# Editing a minibinder against beta-galactosidase-1-like protein 2

The starting design is a 63-residue minibinder that lays two helices and a short strand against beta-galactosidase-1-like protein 2 from Boreoeutheria, possibly a single domain of that protein.

Target: MTSHWFLIPHRKLPRFPDSWKVVTSHVQGPAFFLSHLRAGDPPQGTFIKIKGWRKGVIFINGQTLGRYWNIGPQETLYVPAVWLHPGINEIVMFEELKGGIRIYFSREAKLGF

Starting design: MSAATRARMDALADAALKLFRKKPYVIYDDDGNEVELYALPGADPEESELIQQMKDILEEDDQ

Folding the sequences together gives this model.
């Protein structure tokens, strides 16, 4: 049993669940995670930073971007502009081990040297 | 990974997105970045089944 389950079912009352801070500490995987990225018009390519994440796969708008793992030399995965539409894009990570707290984006690749 | 494996994973990610969209929880800052991160930890059988299927696909792909 993981000790850091933060997804809380929606309450019957018409209010946000307590989970507006759903991920406040590392969640034990395996688990799906959702975040969003606002892109400009036209969208620009960006990099997803995997620091704080362990091993899994990333999806952009429901399409497999690629696998990640923290033991590789890469610290980011590139998201091509053509994968994004202006406005809100859906970023899903499936983490196999232990999830991060947040998904960070960068305008440049980071390699371990 | 094969196109077939990608399609299987895409289908599971879409299913997960449908579960996420049942919840009124998306918040964005003025810079347009997602302010919060949400998780599906597998608290009910539907979530647990999706998680297991994705885990199995990734373990297969590792080999």
């Amino acid at each position: 049993m993981t000790s850091h389950w933060f997804l809380i079912p929606h309450r019957k009352l018409p209010r946000f669940p307590d989970s507006w801070k759903v991920v406040t500490s590392h969640v034990q995987g395996p688990a799906f995670f959702l975040s969003h990225l606002r892109a400009g018009d036209p969208p620009q390519g960006t990099f997803i930073k995997i620091k704080g994440w362990r091993k899994g796969v990333i999806f952009i708008n429901g399409q497999t971007l690629g696998r990640y793992w923290n033991i590789g030399p890469q610290e980011t995965l590139y998201v091509p502009a053509v994968w994004l539409h202006p406005g809100i894009n859906e970023i899903v990570m499936f983490e196999e081990l232990k999830g991060g707290i947040r998904i960070y984006f960068s305008r440049e690749a980071k390699l371990g040297f | 990974m094969s196109a077939a494996t990608r399609a299987r994973m895409d289908a599971l990610a879409d299913a997960a997105l449908k579960l996420f969209r049942k919840k009124p929880y998306v918040i964005y800052d003025d810079d347009g970045n997602e302010v919060e991160l949400y998780a599906l930890p597998g608290a009910d059988p539907e979530e647990s089944e999706l998680i297991q299927q994705m885990k199995d696909i990734l373990e297969e792909d590792d080999q």

The binder's helices cover a hydrophobic patch around target Phe32, Phe59 and Phe94. Its strand, residues 38 to 40, forms backbone hydrogen bonds with target Phe32 and Leu34, while binder Asp61 and Asp62 make salt bridges with target Arg67.

All structures here are predicted, and every outcome comes from a model's interface score, unconfirmed by experiment. Each mutant is built from and compared with the working design, the best so far. Edits are always on the binder.

## Ala13→Phe/Tyr38→Leu

This mutant ranks lower than the start. On the first helix, Phe13 reaches beyond target Phe59 to Phe32, Gly62 and Val92, and on the strand Leu38 also gains neighbours. However, the pose shifts and binder Ala16 and Leu17 lose contacts, suggesting that the new packing displaces the old.

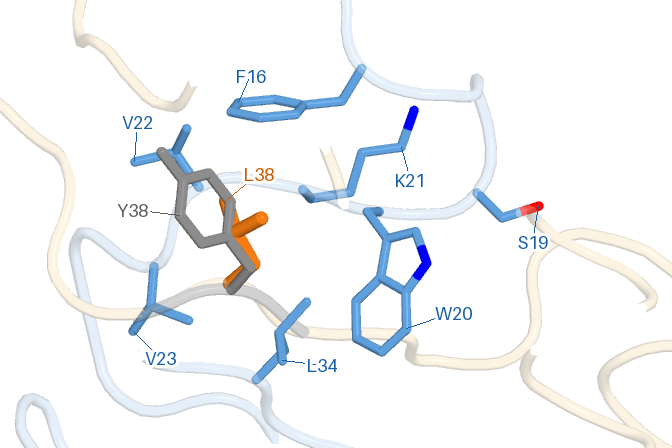
Tyr38→Leu near target Trp20, Val22 and Leu34, with the old side chain gray, the new one orange and target residues blue. The close-ups each come from a single predicted structure, whose polar contacts are dashed; the text follows the consensus of the predictions, so the two can differ.

## Leu50→Phe/Met54→Trp

The pair ranks far lower. The model cannot place this binder reliably, so the new contacts are unknown. Both positions are on the second helix, where Leu50 grazes target Phe32 and Met54 nestles among target Phe32, Phe59 and Phe94. Two rigid rings may overfill that space.

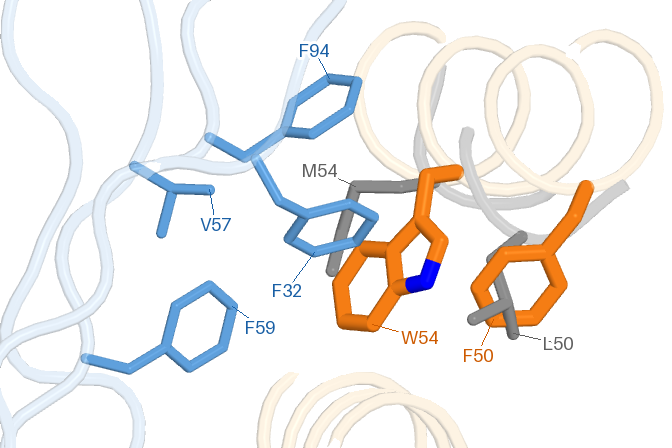
Leu50→Phe/Met54→Trp laid onto the earlier pose, with target Phe32, Phe59 and Phe94.

## Asp10→Phe/Tyr25→Lys/Leu40→Tyr

By the score, this mutant is far inferior. Phe10 cannot make the first helix's hydrogen bonds from Asp10 to target Thr64. On the strand, Tyr40 keeps its backbone bond to target Phe32 but packs against target Ser19 and Trp20 instead, and the pose moves. Loop position 25 has no lasting contact either way.

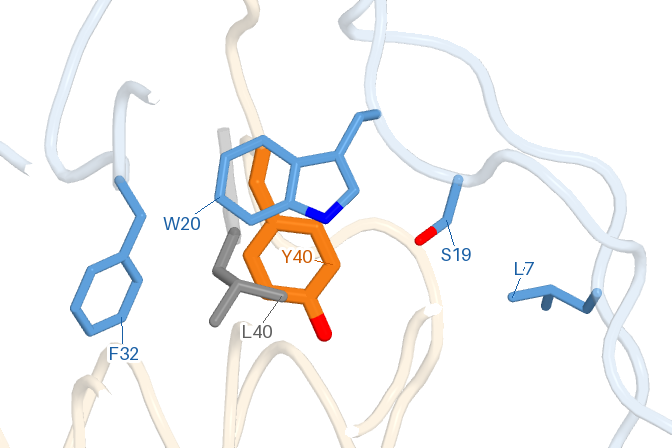
Leu40→Tyr beside target Ser19, Trp20 and Phe32.

## Met9→Leu/Val26→Asn/Ala39→Val

These edits rank higher, and all three enter the working design. Where Ala39 touches only target Phe33, Val39 adds target Val23 and Val27 and a backbone bond to target Lys21. Valine suits both a strand and this hydrophobic surface, so it plausibly contributes, though it is not tested alone. Leu9 retains only target Phe59, and loop position 26 stays off the interface.

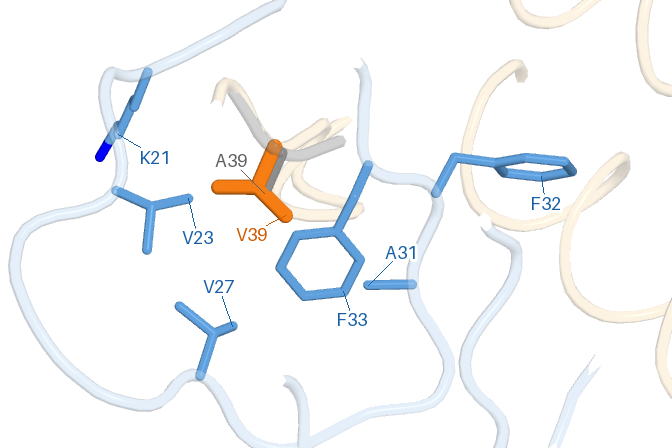
Ala39→Val among target Lys21, Val23, Val27 and Phe33.

## Leu37→Met/Tyr38→Arg/Leu58→Lys

The mutant ranks well below the working design. Just before the strand, Met37 preserves leucine's contacts, but Arg38 gives up packing on target Val22, Leu34 and His36. On the second helix, Lys58 gains a salt bridge to target Glu96 while losing target Phe94 and approaching the like-charged target Arg67. Charge seems a poor substitute for packing here.

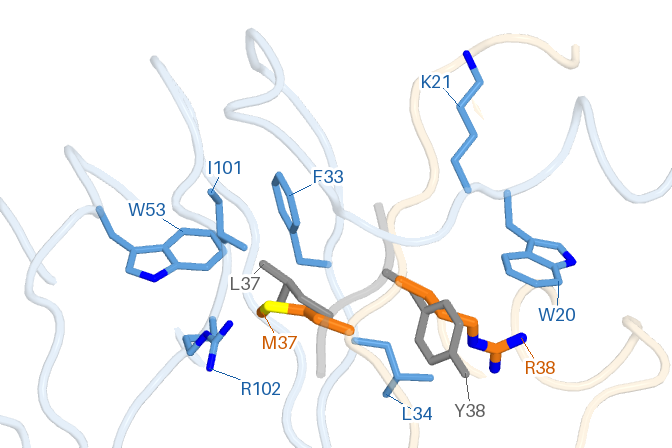
Leu37→Met/Tyr38→Arg with target Trp20, Phe33, Leu34 and Trp53.

## Leu17→Met/Ile27→Thr/Asp62→Phe

This combination is much inferior by the score. Met17 adds target Leu34 to the first helix's contacts, while Thr27 in the loop lets go of target His36 and Ile88. Phe62 removes the second helix's salt bridges from Asp62 to target Lys55 and Arg67, a likely cost beside two positive residues.

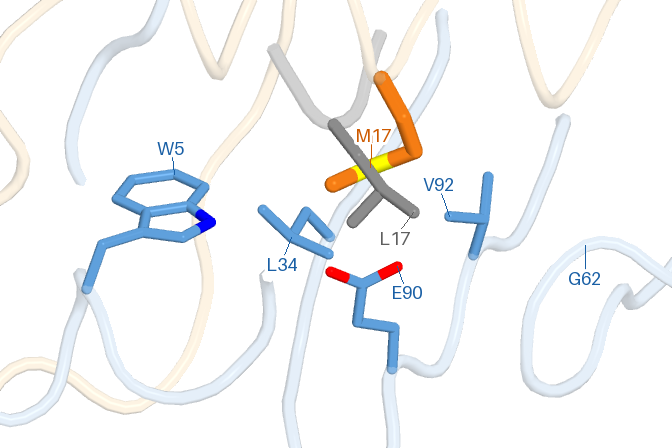
Leu17→Met near target Leu34, Glu90 and Val92.

## Leu9→Ile/Val39→Glu/Leu40→Tyr

Together these rank far lower. Ile9 touches target Phe59 just as leucine does. Glu39 puts a charge against hydrophobic target Val23, Val27 and Phe33, and Tyr40 loses target Ser19. The strand's backbone bonds survive but the pose shifts, which points to poorly fitting side chains.

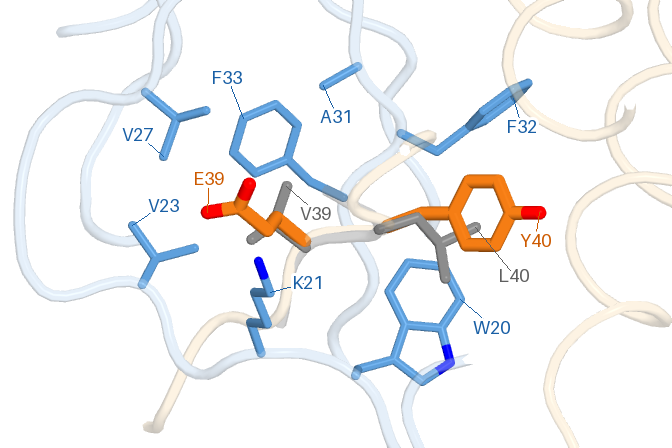
Val39→Glu/Leu40→Tyr with target Trp20, Val23, Phe32 and Phe33.

## Met1→Thr/Leu17→Phe/Tyr38→Met

The result is far inferior by the score. At the N terminus, Thr1 only brushes target Arg67, which Met1 rests against. Phe17 adds target Gly62, and Met38 trades target Val22 and His36 for Lys21. Binder Leu19 and Phe20 lose backbone bonds to the target, so the added bulk or missing tyrosine may unsettle their loop.

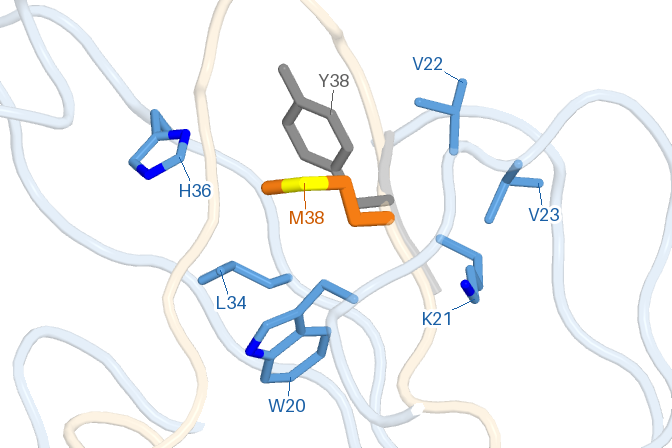
Tyr38→Met near target Trp20, Lys21, Val22 and His36.

## Ile27→Glu/Leu37→His

This mutant ranks lower. Neither new residue holds a stable contact. Leu37 normally fills a pocket lined by target Val23, Phe33, Trp53, Ile101 and Ile103 and bonds to the backbone of target Val23. Histidine is probably too polar for it, though the edit at 27 may also count.

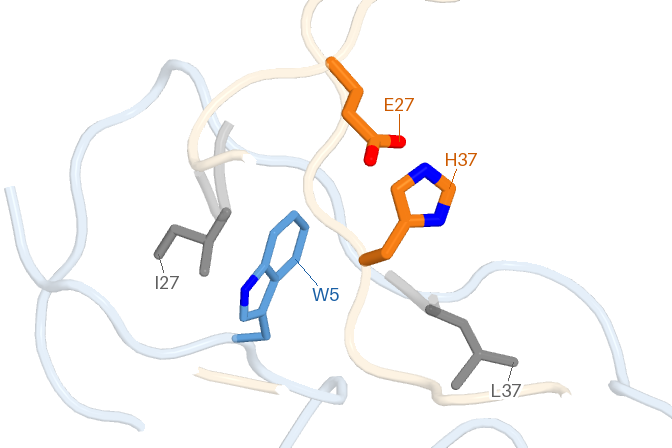
Ile27→Glu/Leu37→His with target Trp5, the old binder laid onto the new pose.

## Ala16→Ser/Leu37→Tyr/Asp62→Gln

Here the mutant ranks much lower. Ser16 keeps the first helix against target Phe32. Tyr37 hydrogen-bonds to the backbone of target Gly100 but loses the bond to target Val23, and the binder shifts. Neutral Gln62 forfeits both salt bridges, so two anchors appear to be disturbed at once.

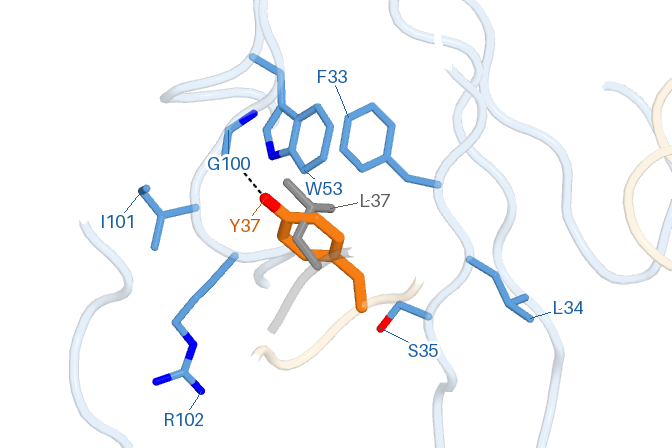
Leu37→Tyr with target Phe33, Trp53 and Gly100, the old binder laid onto the new pose.

## Leu37→Phe/Lys55→Phe

By the score, the pair is inferior. Phe37 reaches further into the pocket, to target Met93, and Phe55 on the second helix adds target Phe94 and Glu96. Meanwhile, salt bridges from binder Lys23 to target Asp18 and binder Glu36 to target Arg102 disappear, perhaps offsetting the extra packing.

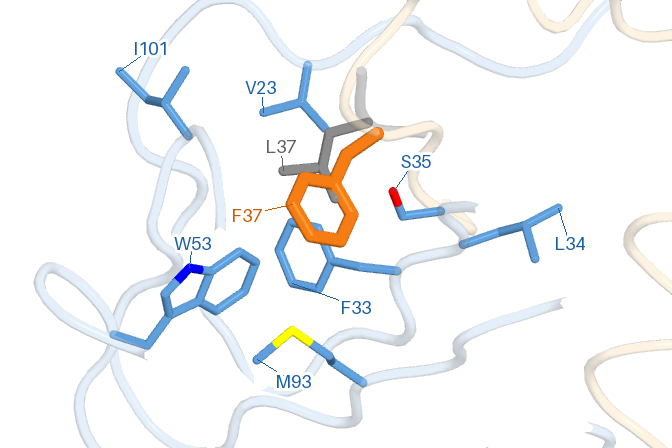
Leu37→Phe among target Phe33, Trp53, Met93 and Ile101.

## Arg6→Glu/Ile27→Leu/Leu37→Phe

This mutant also ranks lower. Glu6 on the first helix settles against target Thr64, Leu27 keeps isoleucine's partners, and Phe37 again widens its contacts. Nothing at the edited sites explains the drop, although binder Leu19 and Lys23 lose polar links to the target in both Phe37 mutants.

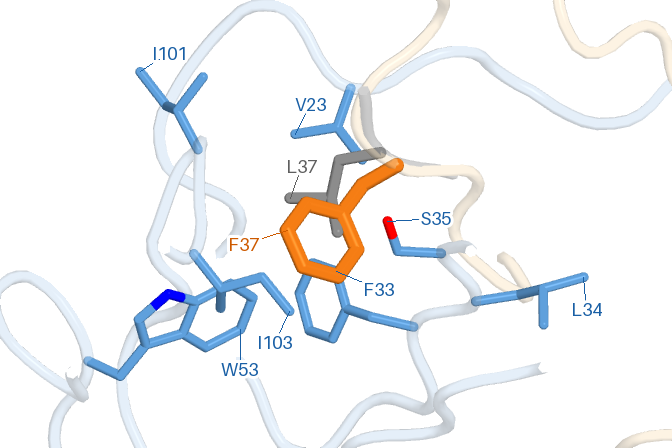
Leu37→Phe with target Val23, Phe33, Trp53 and Ile103.

## Arg21→Trp/Leu40→Arg

These edits rank far lower. In the loop, Trp21 loses arginine's salt bridge to target Glu90 and finds no replacement. Arg40 keeps the strand's backbone bond but stops packing on target Phe32, an aromatic surface likely better served by leucine.

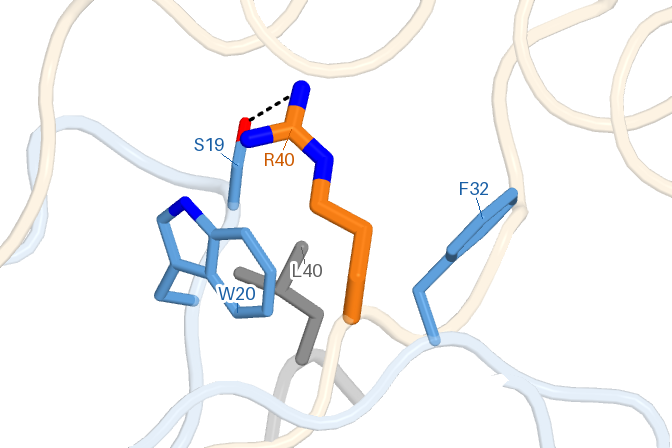
Leu40→Arg beside target Ser19, Trp20 and Phe32.

## Ala13→Val/Ile27→Val

The pair is superior by the score, and both edits join the working design. Val13 reaches target Phe32, Phe59, Gly62 and Val92, the same set as Phe13 earlier. This time binder Ala16 gains a backbone bond to target Trp20 and binder Leu17 gains target Leu34, suggesting that a modest increase in size fits better. Val27 leaves target His36 and Ile88, so those contacts look dispensable. Neither edit's effect is isolated.

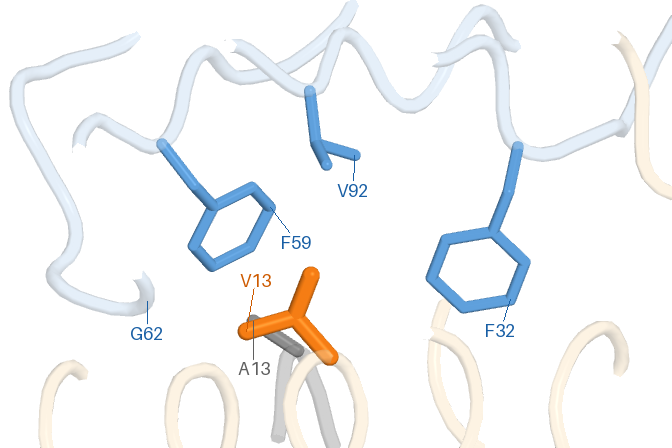
Ala13→Val among target Phe32, Phe59, Gly62 and Val92.

## Glu34→Asp/Leu40→Ala

Against the new working design, this mutant ranks far lower. In the loop before the strand, Asp34 loses all of glutamate's hydrogen bonds to target His36, possibly because it is shorter. Ala40 no longer packs on target Ser19 or Phe32, and binder Val13 loses target Phe32 too.

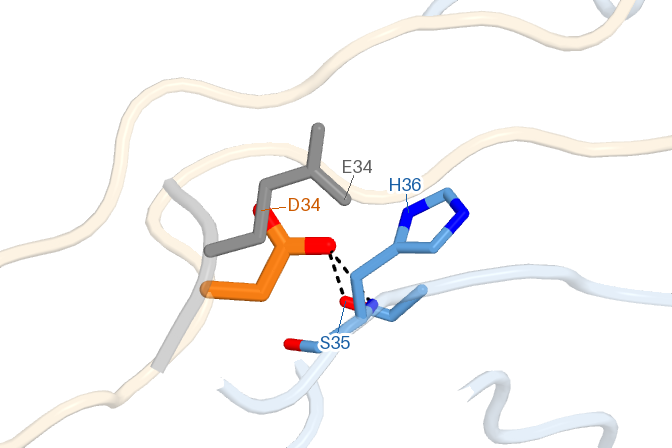
Glu34→Asp near target Ser35 and His36.

## Phe20→Tyr/Glu34→Phe

The mutant is inferior by the score. Tyr20 keeps phenylalanine's loop contacts with target Trp20, Leu34 and His36. Phe34 still touches target His36 but forms no hydrogen bonds with it, which seems the likelier cost.

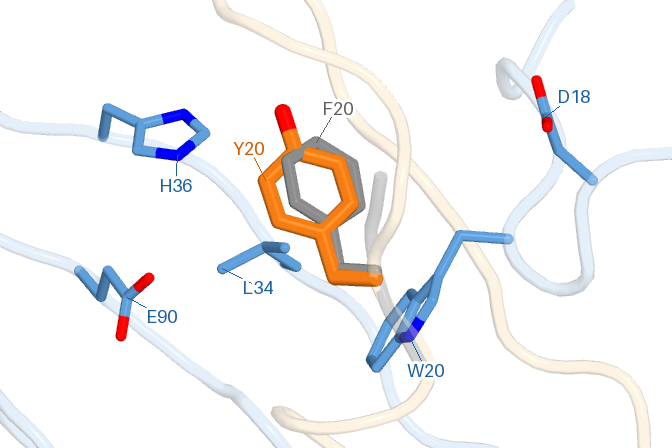
Phe20→Tyr with target Trp20, Leu34 and His36.

## Arg6→His/Glu34→Asp/Leu37→Met

This set ranks lower. His6 and Met37 keep their predecessors' partners, while Asp34 leaves target His36 for target Arg102. Every replacement of Glu34 breaks the bonds to that histidine, making their loss a reasonable suspect.

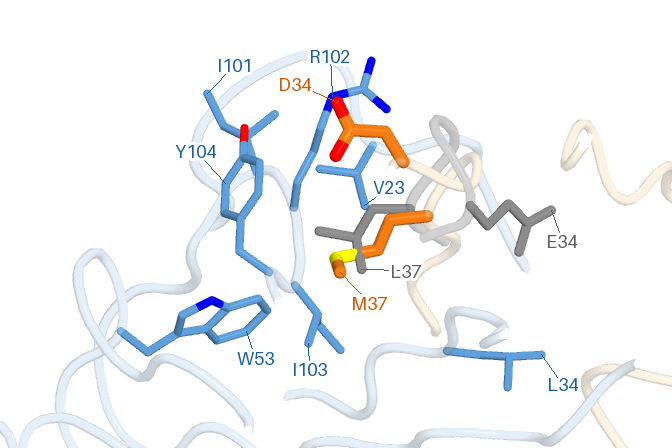
Glu34→Asp/Leu37→Met with target Val23, Trp53, Ile101 and Arg102.

## Gly32→Ala/Leu40→Tyr

By the score, this pair is much inferior. Ala32 loses the loop's backbone bond to target Arg38, perhaps because it needs glycine's flexibility. Tyr40 keeps leucine's partners, yet the pose shifts and binder Val13, Ala16 and Leu17 each lose a contact.

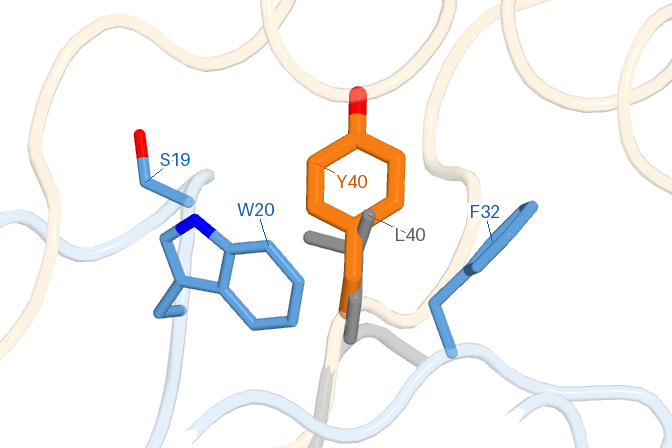
Leu40→Tyr against target Ser19, Trp20 and Phe32.

## Ala16→Leu/Leu40→Tyr/Asp62→Glu

The mutant ranks far lower. Glu62 preserves the salt bridges and Tyr40 the strand contacts. Leu16 packs on target Trp20 instead of hydrogen-bonding to it, and binder Val13 loses target Phe32 and Gly62. Two enlarged side chains around target Trp20 and Phe32 may push the first helix aside.

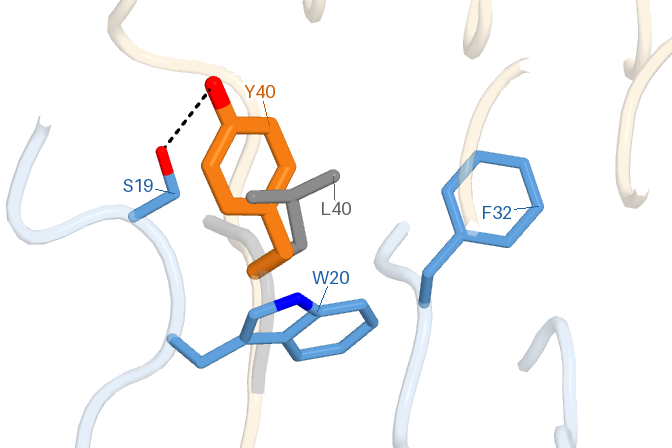
Leu40→Tyr next to target Ser19, Trp20 and Phe32.

## The final design

The best design carries Met9→Leu/Ala13→Val/Val26→Asn/Ile27→Val/Ala39→Val. It ranks far higher than the start, and its interface is predicted with confidence.

Final design: MSAATRARLDALVDAALKLFRKKPYNVYDDDGNEVELYVLPGADPEESELIQQMKDILEEDDQ

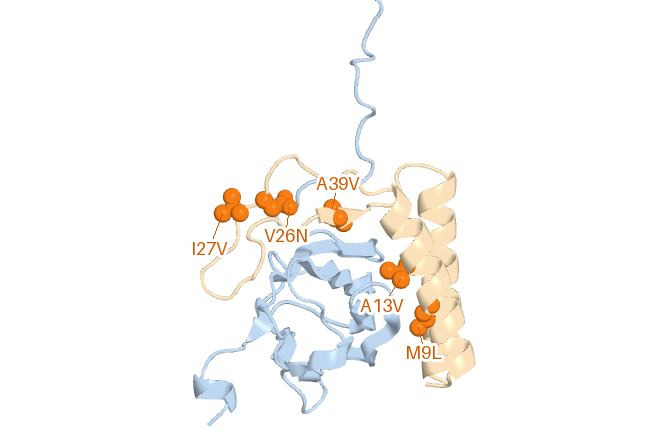
The final complex, with the target pale blue, the binder pale orange and side chains that differ from the start as orange spheres.

## What this target wants

The predictions favor snug, medium-sized hydrophobic side chains, though combined edits make each preference an inference. The binder's strand and its lead-in do best with Leu37 in the pocket by target Trp53, Tyr38 over target Val22 and Leu34, Val39 by target Val23 and Phe33, and Leu40 on target Phe32. Every mutant that replaces Leu37, Tyr38 or Leu40 ranks lower, and those at 40 far lower.

On the helices, the favored design sets Val13, a small Ala16, Leu17, Met54 and Leu58 against the patch around target Phe32, Phe59, Val92 and Phe94. Polar anchors surround this core: binder Asp10 to target Thr64, binder Glu34 to target His36, binder Gly32 to the backbone of target Arg38, and binder Asp62 to target Lys55 and Arg67.

The predictions argue against charges on the hydrophobic patches, removing those anchors, and new aromatic rings at tightly packed positions. A larger side chain often touches more of the target while its neighbours lose their hold.